# A nanobody against the helical face of a YjgF-like protein

The nanobody covers a largely helical surface of its target, a YjgF-like protein. Small alanine and glycine residues lie there among larger hydrophobic side chains, interspersed with glutamates, lysines and amides. All structures and outcomes here are computed, so each change in binding is a prediction rather than a measurement.

Target sequence: MSEIKKVSTANACPPAGPYSQAIIAGPSIFVSGQIPADTKGNLIEGSIADKTKMCCENIKGILTEAGVGLDRVVKVNVFLDDMAHFAEMNGVFEQYFSHKPARSCVAVKQLPKGVPVEIECIAYNGTSAKL

Starting nanobody: DVQLVESGGGLVQPGGSLRLSCAASGDISRIDGTGWYRQAPGKQRELVATIFKSGSTFYADSVKGRFTISRDNAKNTVYLQMNSLRPEDTAVYYCNAMRQVGPEEIVYYWGQGTLVTVSS

Modelled complex:
Amino acid sequence: MSEIKKVSTANACPPAGPYSQAIIAGPSIFVSGQIPADTKGNLIEGSIADKTKMCCENIKGILTEAGVGLDRVVKVNVFLDDMAHFAEMNGVFEQYFSHKPARSCVAVKQLPKGVPVEIECIAYNGTSAKL
Amino acid sequence: DVQLVESGGGLVQPGGSLRLSCAASGDISRIDGTGWYRQAPGKQRELVATIFKSGSTFYADSVKGRFTISRDNAKNTVYLQMNSLRPEDTAVYYCNAMRQVGPEEIVYYWGQGTLVTVSS
Repeated sequence: MSEIKKVSTANACPPAGPYSQAIIAGPSIFVSGQIPADTKGNLIEGSIADKTKMCCENIKGILTEAGVGLDRVVKVNVFLDDMAHFAEMNGVFEQYFSHKPARSCVAVKQLPKGVPVEIECIAYNGTSAKL
Repeated sequence: DVQLVESGGGLVQPGGSLRLSCAASGDISRIDGTGWYRQAPGKQRELVATIFKSGSTFYADSVKGRFTISRDNAKNTVYLQMNSLRPEDTAVYYCNAMRQVGPEEIVYYWGQGTLVTVSS
């Protein structure tokens, strides 16, 4: 139960610093904030929708390596550079997280590499309940 | 306010094609996205496709590769080209527009719906 494991996969943006893509701690999986960068670590070009998709695909890749799907996500934090991006982000978000996890969405002063969106989440891999 | 009028629904055989249209009128300058939802009898309404103000598109997995959403800004009309139709695509199709009116506040506008029936 108290086991701690690092998650690493080539199917998501590689870490660019002293962090893991995710940490499994007992039944909980903590996914590092995902920016809109591809599996080679390159920032993608495109709209807020394209960038939100990439963040969500990175999370999906990491969680798949950890043995769960997006439906096991229980908490999400969305960081935007401007709340004017909320509608476009939200339109994509709801398709990836249709099970409606707990969420915070805030605008911040600055995000890594000047990206307009970053998403982190917590998933639950217990055997008791489904969302 | 924004008014949405759908057209183009009808009866089609499996493997056939239809093109739905959604004509928008009213205060359309502030629309952040327009999309298509569908609802089959006894099921929840589900997203089919969205085209955002930026021009980016998003498709439900069930329709990827078969349906194409597009926009004609001169006519204020959004289209859904539906190819390789299957019986499970049978539903009432609703046009939807979204407008962000605050930091986390979105107002949605809905059309009246157009019926698509796919049967042999």

Numbering is sequential along each chain and follows no antibody scheme. At the outset, binder Phe52 and Phe58 in CDR2 flank target Val92, while Gln100, Glu104 and Ile106 in CDR3 gather around target Phe86. Each variant is made from, and compared with, the working design, meaning the best design so far.

## Variant 1

After p.Gln100Phe and p.Pro103Met, the binder shows a large predicted loss in affinity. Binder Gln100 originally hydrogen-bonds to the backbone of target Met83 and Ala87, while Pro103 only grazes the surface. The variant cannot be placed reliably. Phenylalanine's inability to form those bonds is a plausible cause, although replacing proline may also loosen the loop.

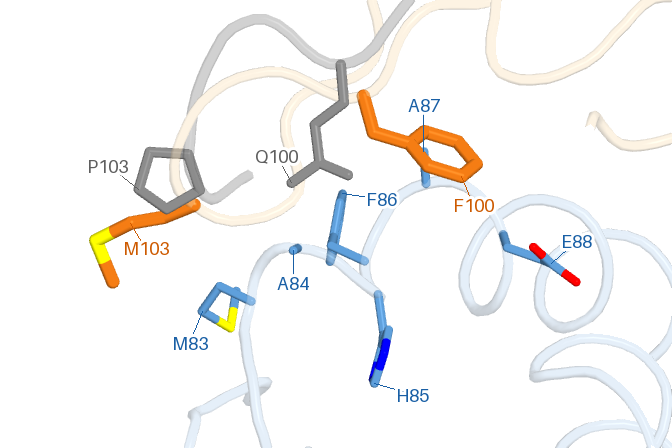
The mutations p.Gln100Phe and p.Pro103Met are overlaid on the earlier pose, with old side chains gray, new ones orange and target residues, including Met83, Phe86 and Ala87, blue. These views use one predicted model apiece and draw its polar contacts as dashes; the text counts only contacts that most of the models share.

## Variant 2

Assessed against the target, the p.Phe52Tyr, p.Phe58Asn and p.Glu104Phe variant is predicted to bind far less strongly. Beforehand, binder Phe52 covers target Ala49, Glu88, Gly91 and Val92; Phe58 meets target Val92, Gln95 and Tyr96; and Glu104 rests against target Phe86. No dependable arrangement emerges afterward, perhaps because polar groups are costly to bury around Val92.

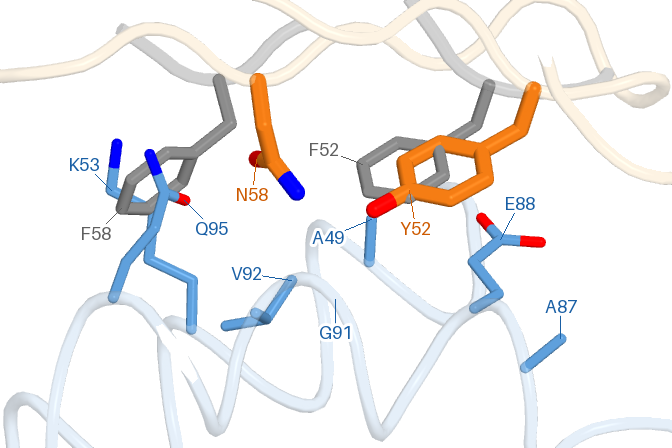
The mutations p.Phe52Tyr and p.Phe58Asn appear with target Glu88, Val92 and Gln95.

## Variant 3

In the p.Phe52Gly, p.Ser56Asp and p.Tyr108Gly variant, the computed association is much weaker than in the working design, and its geometry is uncertain. Binder Ser56 and Tyr108 make only marginal contact to begin with, so suspicion falls mainly on removal of the Phe52 ring. Aspartate could also be repelled by target Asp50.

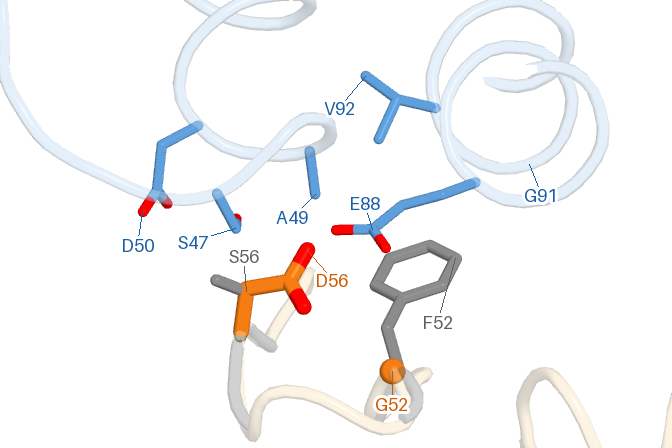
The mutations p.Phe52Gly and p.Ser56Asp are overlaid on the earlier pose beside target Ala49, Asp50 and Val92.

## Variant 4

Carrying p.Ser54Asp and p.Glu104Gly, the binder is expected to bind far less readily. Binder Ser54 hydrogen-bonds to target Glu88, so aspartate would bring like charges together, while glycine removes the side chain lying against target Phe86. With no trustworthy placement for the variant, both explanations remain inferences.

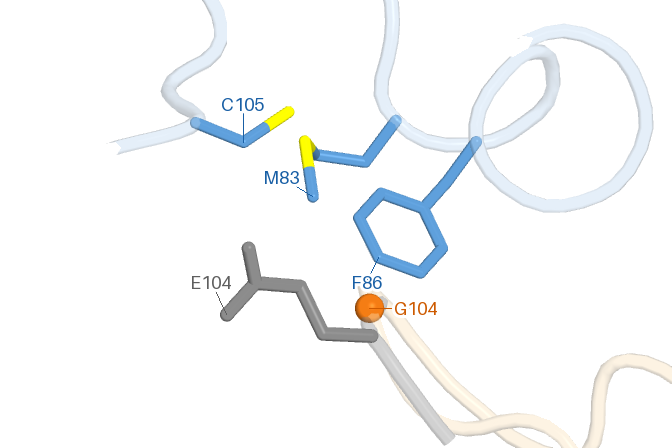
The mutation p.Glu104Gly appears with target Met83, Phe86 and Cys105.

## Variant 5

When p.Ser54Lys, p.Gln100Ile and p.Ile106Trp are modeled, the complex is greatly destabilized and has no well-defined arrangement. Isoleucine cannot reproduce the hydrogen bonds of binder Gln100, and tryptophan may be too bulky where Ile106 fits against target Phe86, Ala87 and Asn90. Any attraction between the lysine and target Glu88 appears insufficient to compensate.

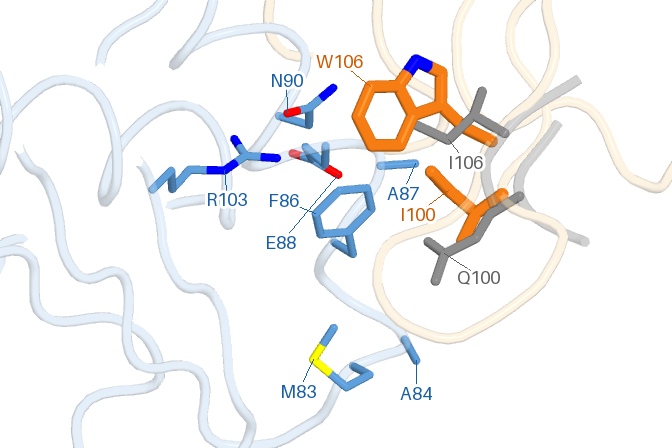
The mutations p.Gln100Ile and p.Ile106Trp are overlaid on the earlier pose beside target Phe86, Ala87 and Asn90.

## Variant 6

The p.Ser54Gln, p.Phe58Leu and p.Ile106Leu form is predicted to grip the target more tightly, and it replaces the starting sequence as the working design. Binder Leu58 settles on target Gly91 and Val92, and the binder's Tyr59 backbone gains a hydrogen bond to target Gln95. Yet Gln54 only brushes target Glu88, and Leu106 keeps target Phe86 and Ala87 but leaves Asn90. Binder Leu47, Phe52 and Gln100 also give up interactions, so the contacts do not readily explain the gain.

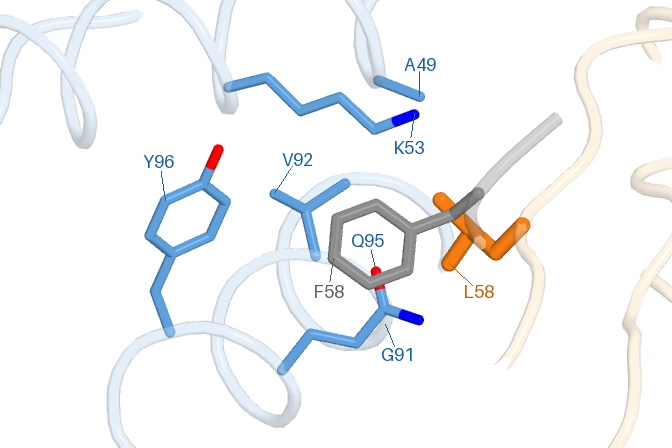
The mutation p.Phe58Leu appears with target Gly91, Val92, Gln95 and Tyr96.

## Variant 7

After p.Tyr59Ser and p.Tyr108Arg, the binder shows a loss in predicted affinity. The hydrogen bond from binder position 59 to target Gln95 disappears. Since that bond uses the backbone, the tyrosine ring may help indirectly by positioning the strand. Binder Arg108, replacing a tyrosine without lasting contact, scarcely reaches target Glu94.

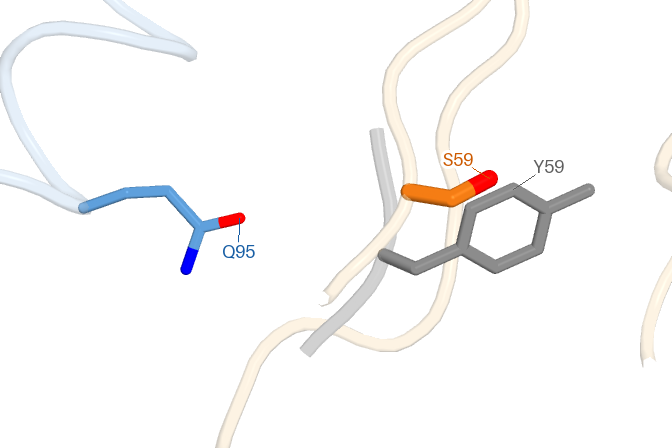
The mutation p.Tyr59Ser appears with target Gln95.

## Variant 8

Assessed for binding, the p.Tyr59Arg and p.Leu106Gly variant is computed to hold far less strongly, with no reliable placement. Glycine removes the binder's hydrophobic cover over target Phe86 and Ala87 and probably makes CDR3 more flexible. Arginine may additionally disturb the backbone bond to target Gln95.

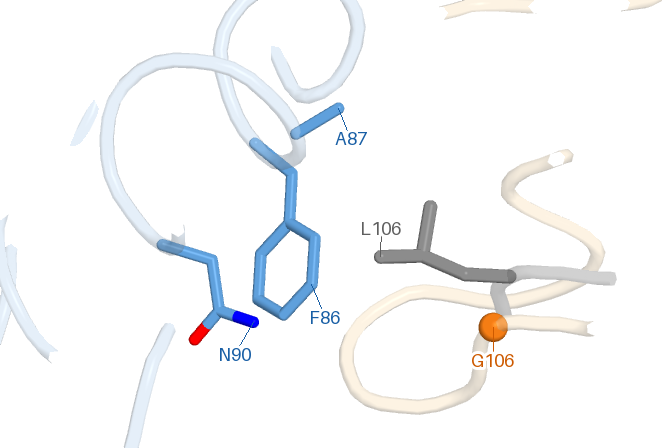
The mutation p.Leu106Gly appears with target Phe86, Ala87 and Asn90.

## Variant 9

In the p.Phe52Gly and p.Ser56Arg variant, the predicted association is much weaker. The working design engages target Glu88 through both the Phe52 ring and a hydrogen bond from Ser56. Arginine could in principle pair with that glutamate, but the binder's position becomes uncertain, again suggesting a need for the ring.

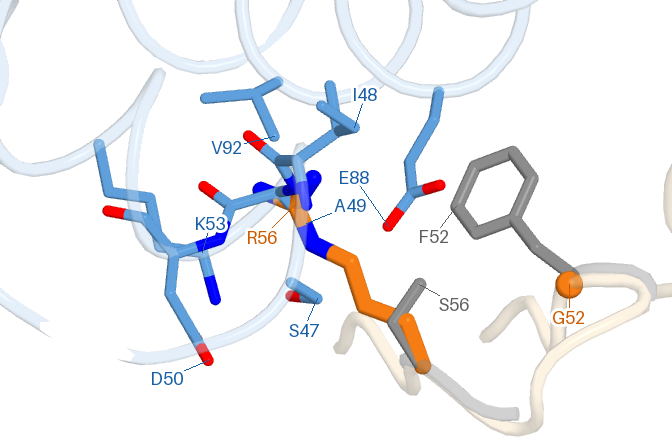
The mutations p.Ser56Arg and p.Phe52Gly are overlaid on the earlier pose beside target Ala49, Lys53 and Glu88.

## Variant 10

With p.Phe52Tyr, p.Leu58Arg and p.Tyr59Ser, the binder is expected to bind far less readily, and it finds no convincing orientation. Arginine would put a charge where binder Leu58 covers nonpolar target Gly91 and Val92. The other mutations have both appeared in unfavorable variants, however, so responsibility cannot be assigned.

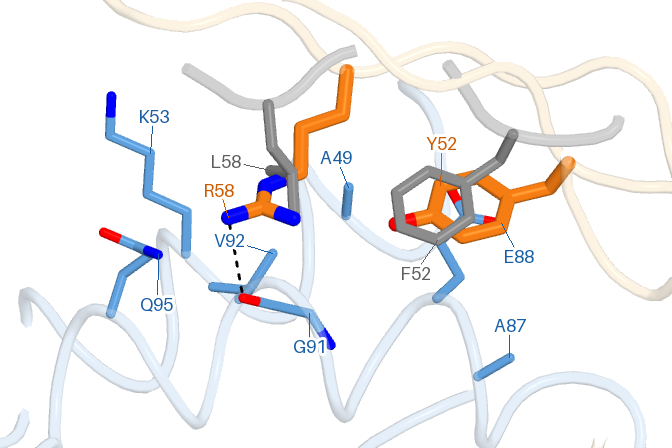
The mutations p.Leu58Arg and p.Phe52Tyr appear with target Lys53, Glu88, Gly91 and Val92.

## Variant 11

When p.Thr57Tyr and p.Leu58Phe are modeled, the complex is destabilized. Binder Phe58 again meets target Val92, Gln95 and Tyr96, while Tyr57 loses threonine's faint contact with target Lys53. Binder Tyr37 and Leu47 gain contacts with target Glu94 and Gln95, respectively. These gains may be outweighed by loss of the binder's Tyr59 backbone bond and by repulsion as its Lys64 approaches target Lys53.

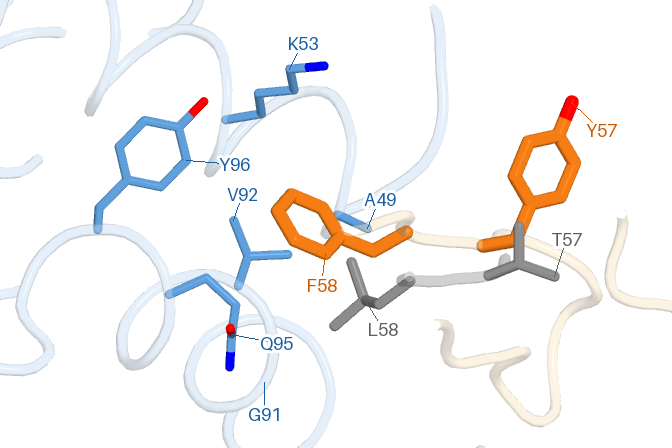
The mutations p.Leu58Phe and p.Thr57Tyr appear with target Lys53, Val92, Gln95 and Tyr96.

## Variant 12

The p.Ser56Leu and p.Tyr108Arg form is predicted to grip more tightly, and both mutations are carried forward. Binder Leu56 trades serine's hydrogen bond to target Glu88 for packing against target Ala49 and Lys53, whose long hydrocarbon stem suits leucine. Target Glu94 now forms a salt bridge with binder Arg108 and a hydrogen bond with binder Tyr37. Binder Asp32 regains target Ala87, although Leu58 leaves target Gly91 and the Tyr59 backbone bond lapses. The same arginine forms no bridge in variant 7, so its value seems to depend on context.

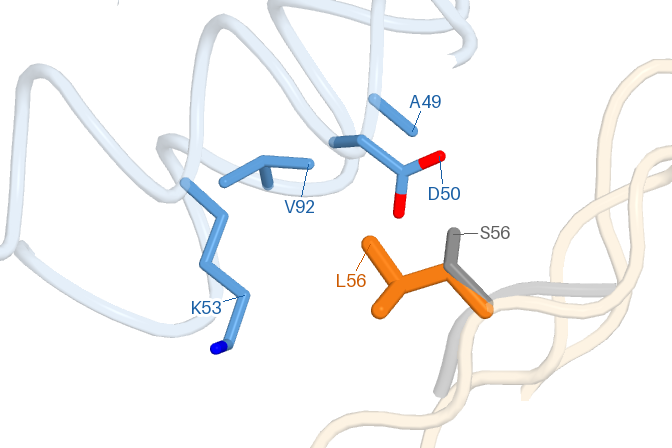
The mutation p.Ser56Leu appears with target Ala49, Asp50 and Lys53, with the old binder overlaid on the new pose.

## Variant 13

After p.Met98Trp and p.Glu104Gly, the binder shows a predicted gain in affinity and becomes the working design. The contacts do not explain this. Binder Met98 lies against target Gly91, and Glu104 against target Met83 and Phe86, whereas both replacements merely skim the surface. Acceptance of Gly104 here does suggest that Asp54 is the greater liability in variant 4.

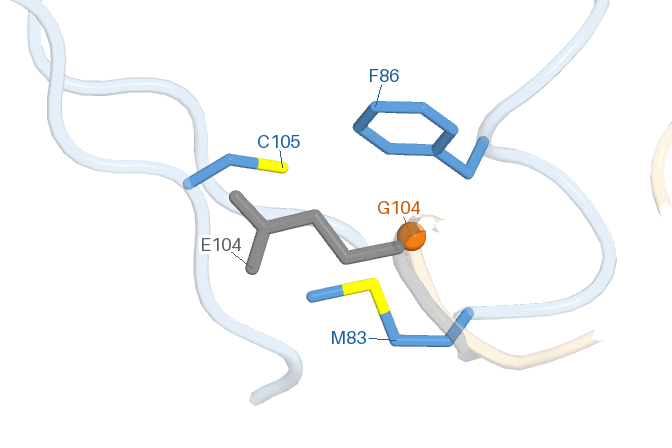
The mutation p.Glu104Gly is drawn beside target Met83, Phe86 and Cys105.

## Variant 14

Assessed against the target, the p.Phe52Asp, p.Leu58Phe and p.Gly104Asn variant is predicted to bind far less strongly, and its new contacts cannot be established. In the working design, Phe52 spans target Ala49, Glu88, Gly91 and Val92. Aspartate would both strip this cover and set a negative charge near Glu88, though the accompanying mutations may contribute.

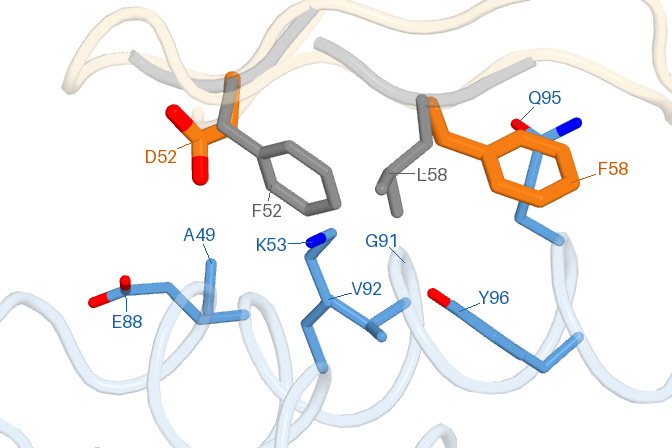
The mutations p.Leu58Phe and p.Phe52Asp are overlaid on the earlier pose beside target Glu88, Val92 and Tyr96.

## Variant 15

In the p.Asp32Gln and p.Thr50Val variant, the modeled association is much weaker. Valine resembles binder Thr50 in shape but lacks a hydroxyl, and the hydrogen bond to target Gln95 is lost. Binder Gln32 retains little of aspartate's contact with target Ala87. The nanobody shifts and its Gln100 comes away from target Phe86, suggesting that one or both original residues help align the interface.

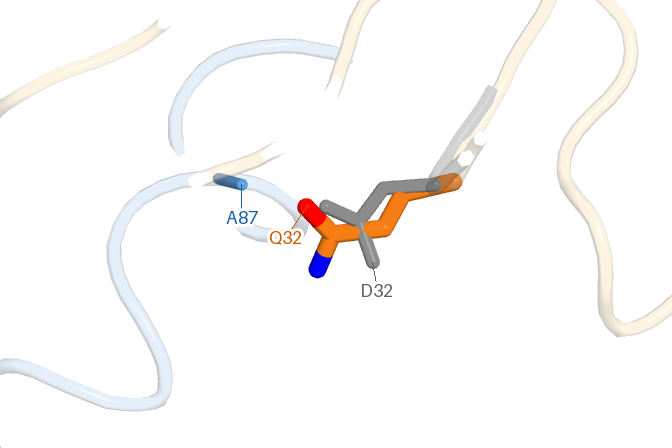
The mutation p.Asp32Gln appears with target Ala87.

## Variant 16

Bearing p.Leu56Ile and p.Leu58Met, the binder is expected to bind less readily. Its Met58 keeps leucine's partners, but Ile56 loses target Lys53 and only grazes Ser47, Ala49 and Asp50. Binder Phe52 and Gln54 also part from target Ala49 and Ser47, respectively. Branching near the backbone may fit poorly at position 56, and relief of a like-charge approach between binder Lys64 and target Lys60 apparently does not compensate.

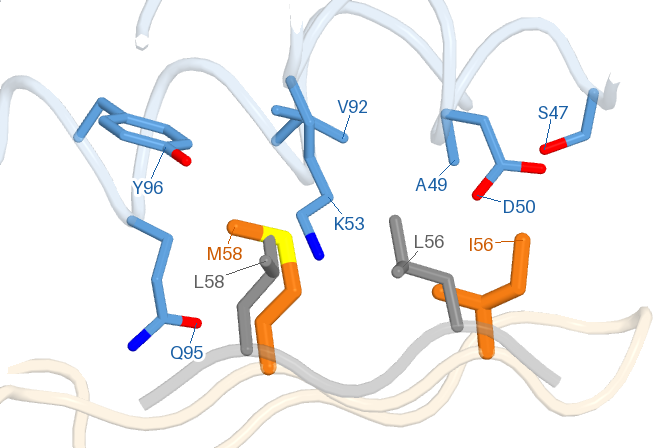
The mutations p.Leu58Met and p.Leu56Ile appear with target Ser47, Ala49, Lys53 and Val92.

## Variant 17

When p.Asp32Asn and p.Leu58Phe are modeled, the complex is greatly destabilized. Binder Phe58 meets target Lys53, Val92, Gln95 and Tyr96, as leucine does, while Asn32 hardly reaches target Ala87. Binder Lys64 moves clear of target Lys60, but Tyr37 and Leu47 lose their packing against target Glu94 and Gln95. The larger ring may hold the framework away, or the aspartate's charge may matter.

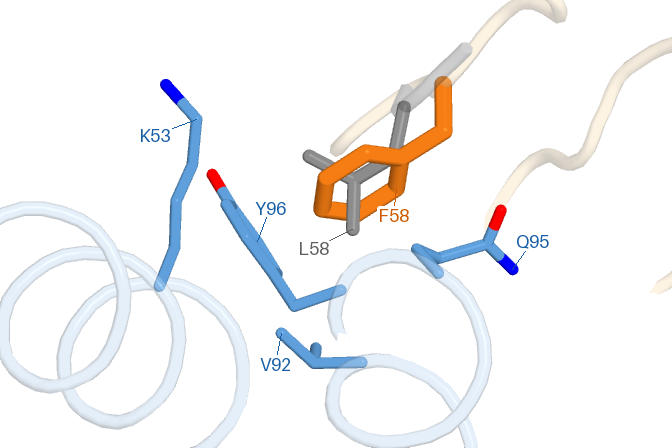
The mutation p.Leu58Phe appears with target Lys53, Val92, Gln95 and Tyr96.

## Variant 18

The p.Thr50Ser and p.Leu58Val form is predicted to grip far less tightly, with no dependable orientation. Each binder side chain loses just one carbon. Serine keeps a hydroxyl but may present it less steadily to target Gln95, and valine may fall short of target Val92 and Tyr96.

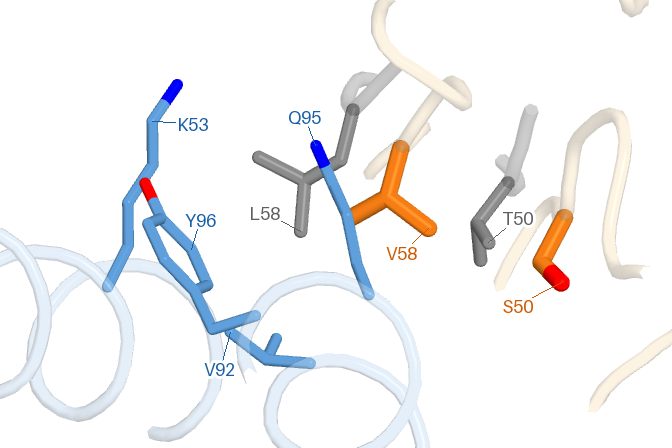
The mutations p.Leu58Val and p.Thr50Ser appear with target Val92, Gln95 and Tyr96.

## The resulting design

The best design overall is variant 13, predicted to bind far better than the starting nanobody. It carries p.Ser54Gln, p.Ser56Leu, p.Phe58Leu, p.Met98Trp, p.Glu104Gly, p.Ile106Leu and p.Tyr108Arg.

Final sequence: DVQLVESGGGLVQPGGSLRLSCAASGDISRIDGTGWYRQAPGKQRELVATIFKQGLTLYADSVKGRFTISRDNAKNTVYLQMNSLRPEDTAVYYCNAWRQVGPGELVRYWGQGTLVTVSS

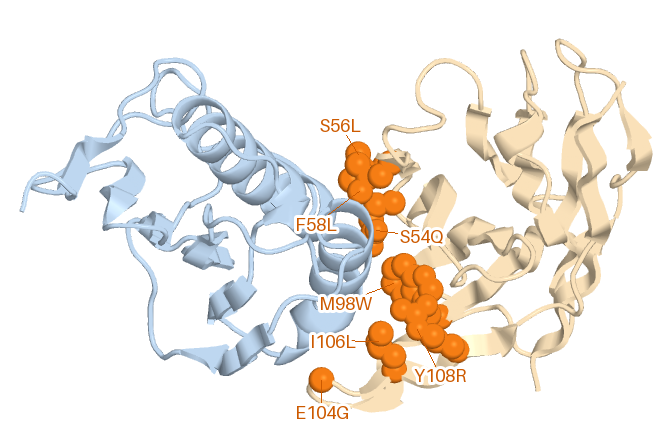
The whole final complex shows the target in pale blue and the binder in pale orange, with side chains that differ from the start as orange spheres.

## What the target asks of a binder

Because mutations always arrive in groups, preferences at single positions are inferred. The predictions favor a closely fitted hydrophobic CDR2, with binder Phe52, Leu56 and Leu58 covering target Ala49, Lys53, Gly91, Val92 and Tyr96. In CDR3 they favor leucine at 106 against target Phe86 and Ala87, and glutamine at 100 to hydrogen-bond to the target backbone.

Around these patches, the favored partners are polar: binder Gln54 for target Glu88, Thr50 for target Gln95, and Tyr37 with Arg108 for target Glu94. Binder Asp32 is best retained beside target Ala87.

The predictions disfavor combinations that make binder positions 52 or 58 polar, reduce 52 or 106 to glycine, remove the amide at 100, or place an acid near target Glu88. Even conservative exchanges at binder positions 32, 50, 56 and 58 fare poorly when paired, suggesting that this surface selects for side-chain shape as well as chemical class.